# Designing a minibinder against triosephosphate isomerase

The target was a bacterial triosephosphate isomerase.

Target sequence: MRRPLLVANWKMHKDRGEARVYADALRDALTDPELGAGEIVIAPPFTALETLAAALVGSPIALGAQDVSPEAEGAHTGEVSAPMLADLGCKYCIVGHSERRGQHGETSAQVSAKAGALLKAGLRPILCVGETQAQRAAGKTAEIVAEQLQVSLPRIDPPAAGNLVVAYEPIWAIGTGVTATPEQAQEVHALLRKHLRTVFGAEAEKVRLQYGGSVGPGNIQALMSQPDIDGALIGNASLTPETFGQIIANSYLENTSP

Starting binder sequence: MKELIKKAFELAKKDLSKEEFIKEFKKIRKEVAKEFKKMDKEDKREARKLYIKSIVRILVARGKKNNEEELKKAKESVDKFLKFLEKYEKKR

Every structure and binding outcome here came from computed predictions of the interface, not from measurement.

## R29Q

Binder R29, on helix 2, hydrogen-bonded to the backbone of target D28 and rested against target T31. With glutamine there, predicted binding was reduced. The mutant could not be placed reliably, so losing arginine's reach or charge was only a possible explanation.

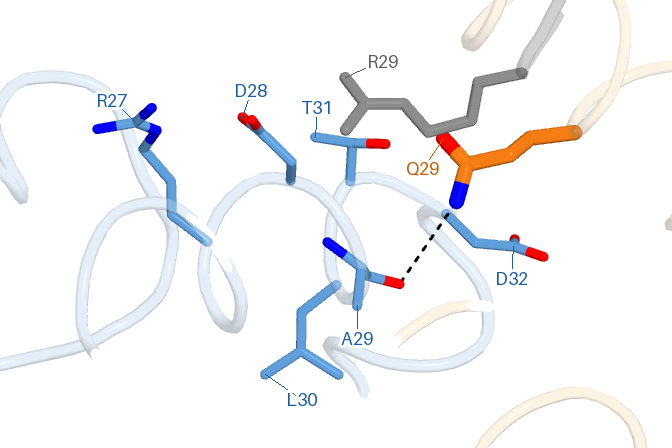
R29Q near target D28 and T31, with the old side chain gray, the new one orange and target residues blue. Dashes in these pictures mark polar contacts in a single prediction; the text goes by what most predictions agree on, which may be fewer bonds.

## R45K and E76K

Binder R45, on helix 3, formed a salt bridge with target E254, while E76, on helix 4, had no lasting contact. The pair left predicted binding essentially unchanged. The mutant's pose was uncertain, though lysine may have been tolerated at 45 because it kept the positive charge.

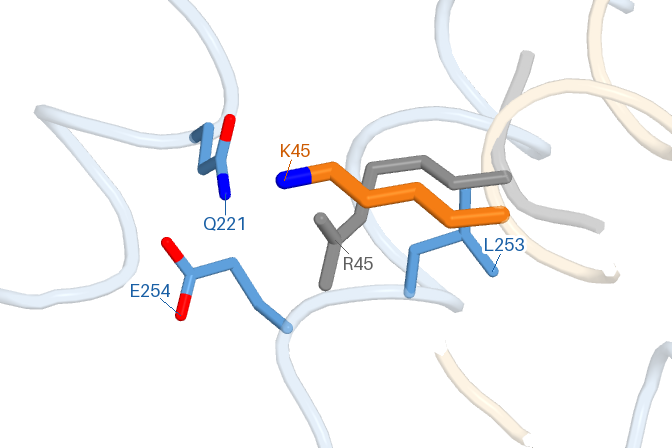
R45K near target L253 and E254.

## F25D and R45E

Binder F25, on helix 2, grazed target D28, and R45 paired with target E254. Making both acidic reduced predicted binding. No dependable pose emerged. Either new carboxylate might have been repelled by its acidic neighbor on the target.

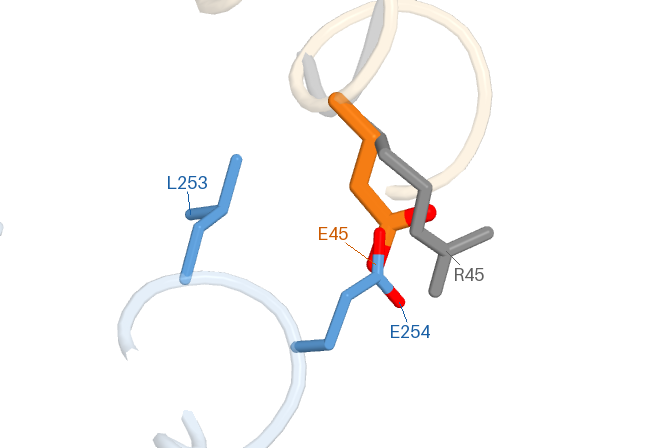
R45E near target L253 and E254, with the mutant laid onto the earlier design's pose.

## R48H and V60L

On binder helix 3, R48 formed a salt bridge with target E34 and leaned on L253, while V60 brushed target V21, A25 and P241. Predicted binding was reduced, and the mutant's placement was unclear. The shorter, mostly neutral histidine probably made a poor partner for E34, but leucine could also have contributed.

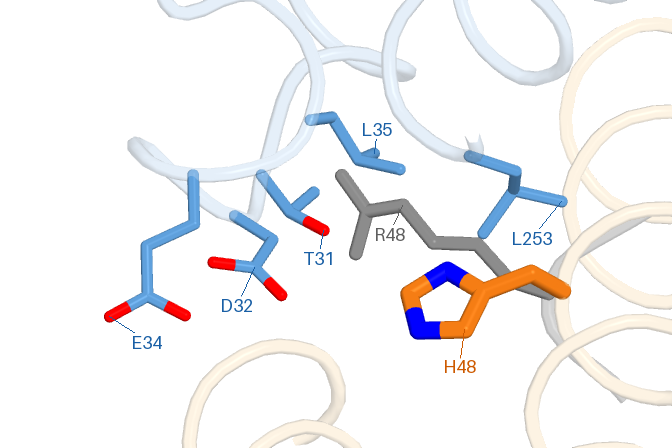
R48H near target E34 and L253.

## K53Y

Binder K53, on helix 3, made only glancing contact with target Q246. Tyrosine improved predicted binding, and this mutant became the baseline.

Y53 lay against target Q246 and A249 and hydrogen-bonded to N250. Binder K49 and V60 also gained packing, although R45 lost its bridge to target E254. A broad ring tipped with a hydroxyl likely suited this partly polar helix surface better than a flexible lysine.

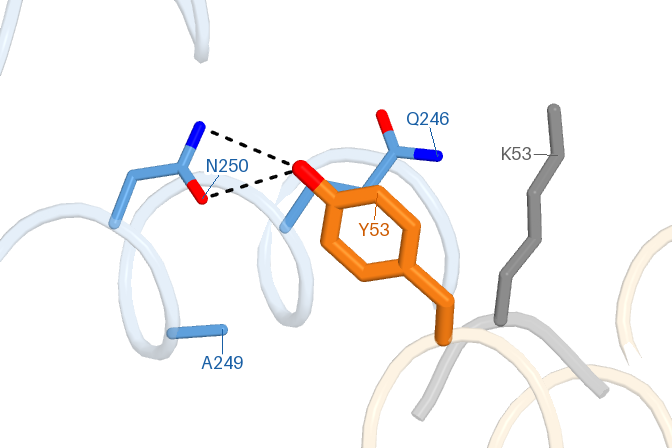
K53Y near target Q246, A249 and N250.

## V56A and R57Y

Binder V56, on helix 3, nestled against target A29, P241 and E242, while neighboring R57 skimmed target E242 and Q246. The double substitution sharply reduced predicted binding and left no trustworthy pose. Alanine may have opened a gap in the packing, or tyrosine may have crowded the site.

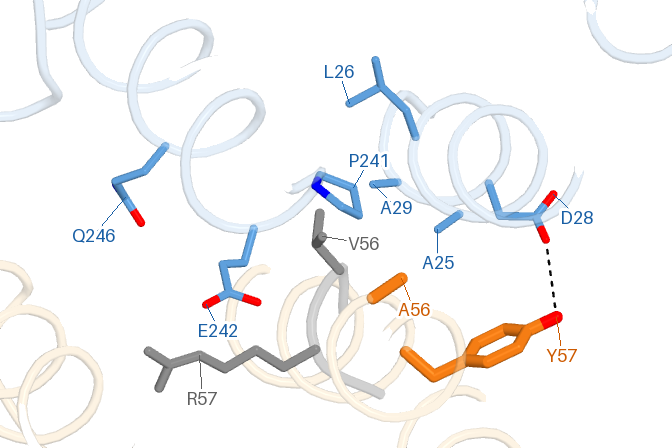
V56A and R57Y near target A29, P241, E242 and Q246.

## R57T

This substitution changed only binder R57, with its light touch on target E242 and Q246. Predicted binding improved, so threonine joined Y53 in the baseline.

T57 packed against target E242, and the binder shifted. Binder R29, F36 and R48 gained contacts with target D32, E34 and L253, respectively, while K18 lost a salt bridge to target D24. The compact side chain perhaps allowed a better overall seating.

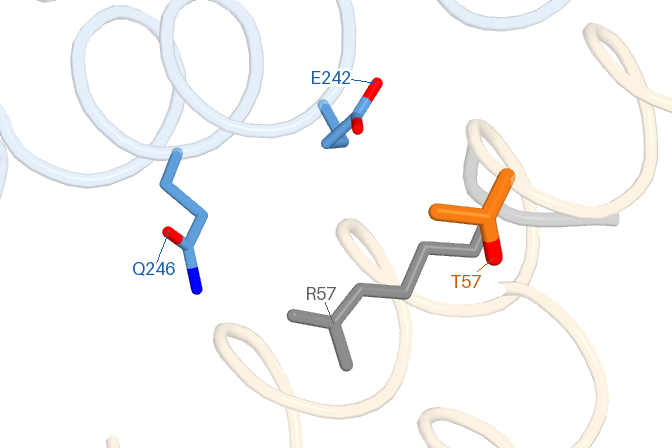
R57T near target E242 and Q246.

## F36Y and K44H

Binder F36, on helix 2, lay against target E34, which K44 on helix 3 only grazed. Together, the substitutions reduced predicted binding.

Neither new residue held a steady contact. Binder Y51 also lost its hydrogen bond and packing with target D32, and K49 lost a backbone hydrogen bond to target Q246. A looser hold on the acidic loop was a plausible cause.

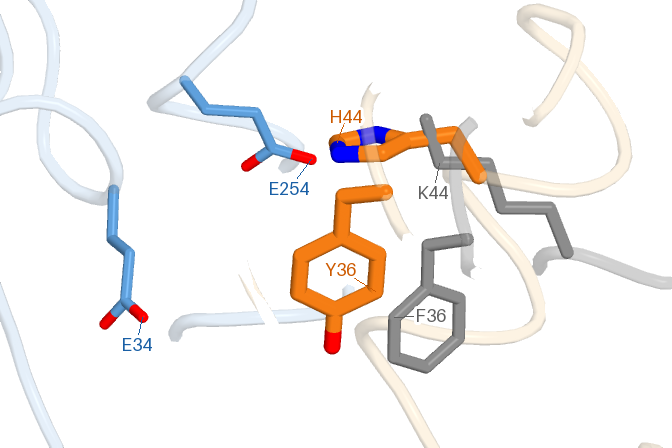
F36Y and K44H near target E34 and E254.

## I22E and E31K

On binder helix 2, I22 rested on target D28, whereas E31 had no regular partner. The mutant showed improved predicted binding, and both substitutions were carried forward.

E22 just reached target R27, and K31 made no steady contact. Binder R29 traded its backbone hydrogen bond for a salt bridge with target D28, while binder E70 came near the like-charged target E242. Better charge matching along helix 2 may have helped, but the two substitutions were not tested separately.

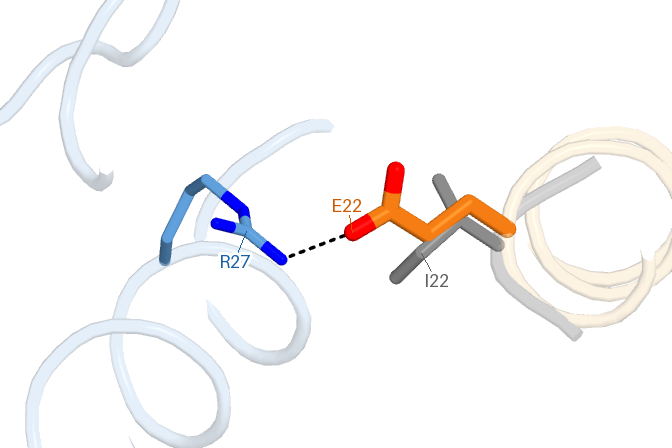
I22E near target R27, with the old binder laid onto the new pose.

## Y51F

Binder Y51, on helix 3, now only brushed target A29. Removing its hydroxyl reduced predicted binding, even though F51 packed against target L35. The contacts did not explain this, since the baseline no longer showed the earlier hydrogen bond to target D32.

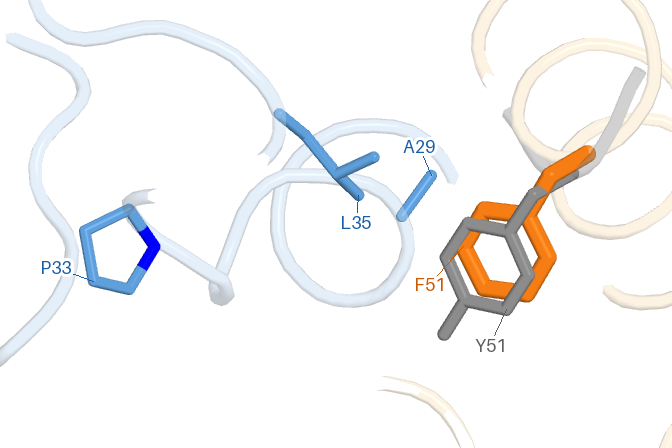
Y51F near target A29, P33 and L35.

## R48H

In this baseline, binder R48 hydrogen-bonded to the backbone of target E34 and packed against E34 and L35. Histidine, now introduced alone, again reduced predicted binding.

H48 touched target L253 instead of the loop, and binder I52 lost contact with target A249. Both mutants carrying H48 suggested that the acidic loop favored arginine's length and charge.

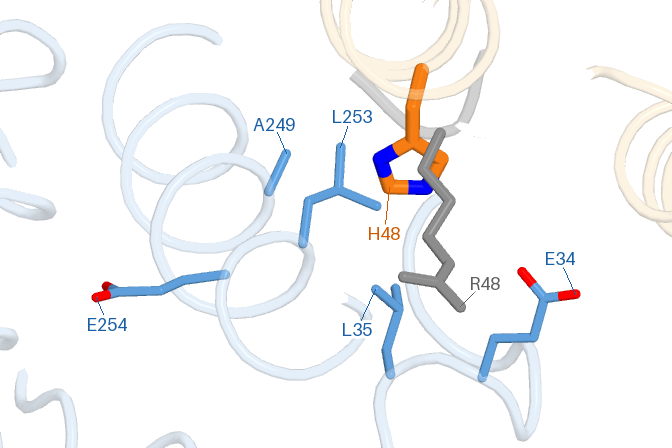
R48H near target E34, L35 and L253.

## K7E and E70D

Binder K7, on helix 1, had no stable target contact, while E70, on helix 4, sat near the like-charged target E242. Predicted binding improved, and the baseline took on both substitutions.

Neither new residue contacted the target consistently. The shorter aspartate may have eased repulsion from E242, although an indirect effect of E7 could not be excluded.

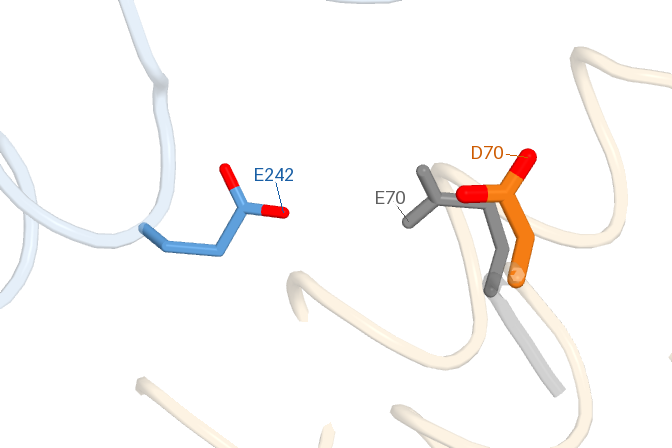
E70D near target E242.

## R29D and R45K

By this stage, binder R29 formed salt bridges with target D28 and D32, and R45 again bridged to target E254. Replacing both arginines improved predicted binding, giving a new baseline.

D29 hydrogen-bonded to target T31, K45 packed against target E254, and binder R48 gained a salt bridge to target D32. Removing R29 may have freed D32 for R48. Since R29Q had fared poorly, any benefit probably depended on aspartate itself or on the accompanying and intervening substitutions.

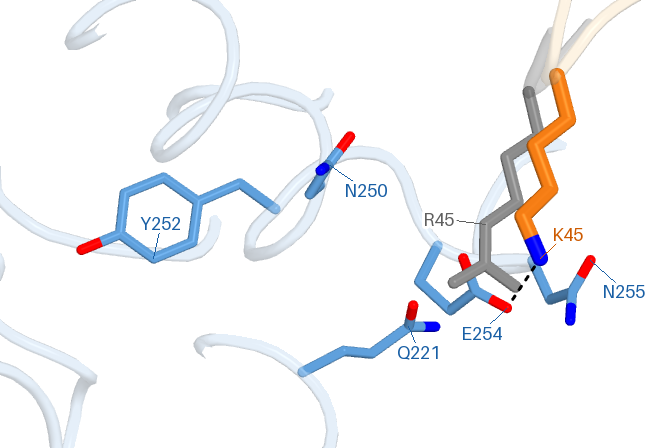
R45K near target N250 and E254.

## V60M

Binder V60 sat against target V21. With methionine, predicted binding was about unchanged, and valine stayed. M60 reached target A25 and P241 as well as V21, but the cost of ordering a flexible side chain may have offset the extra packing.

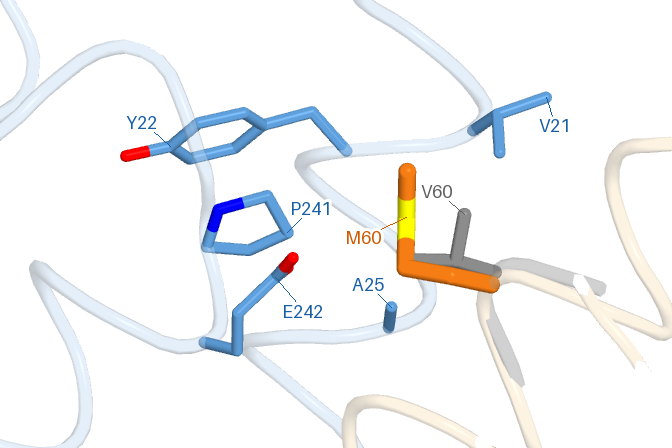
V60M near target V21, A25 and P241.

## What the target favored

The best design overall was the R29D and R45K mutant, which also carried K7E, I22E, E31K, K53Y, R57T and E70D. Its modelled interface was confident, and its predicted binding was greatly improved over the start.

Final binder sequence: MKELIKEAFELAKKDLSKEEFEKEFKKIDKKVAKEFKKMDKEDKKEARKLYIYSIVTILVARGKKNNEEDLKKAKESVDKFLKFLEKYEKKR

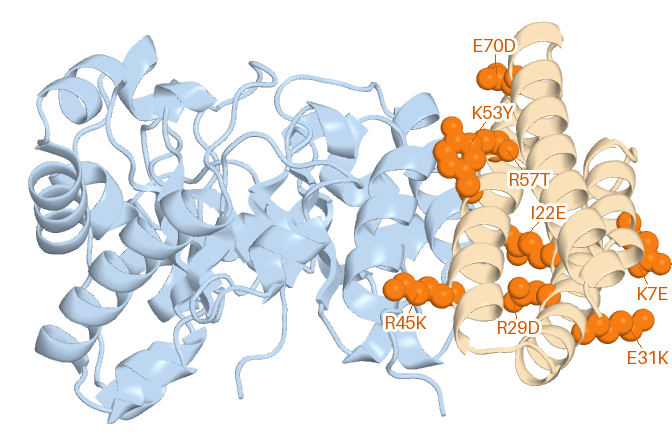
The final complex, with the target pale blue, the binder pale orange and side chains that differ from the start as orange spheres.

The predictions favored an interface carried mainly by binder helix 3. Its aliphatic I52, I55, V56, L59 and V60 covered a patch including target V21, A25, A29, L30 and P241. Beside target E242 and Q246, the preferred binder residues were tyrosine at 53 and compact threonine at 57.

At the edges, the predictions favored arginine at binder position 48 for target D32 and E34, and accepted lysine or arginine at 45 beside target E254. On helix 2, binder K18 and E22 formed salt bridges with target D24 and R27, and D29 hydrogen-bonded to target T31.

The clearest substitutions to avoid in the binder were R48H, Y51F and, in the starting background, R29Q. The pairs V56A with R57Y, F25D with R45E, and F36Y with K44H were also disfavored, although their individual effects remained unresolved.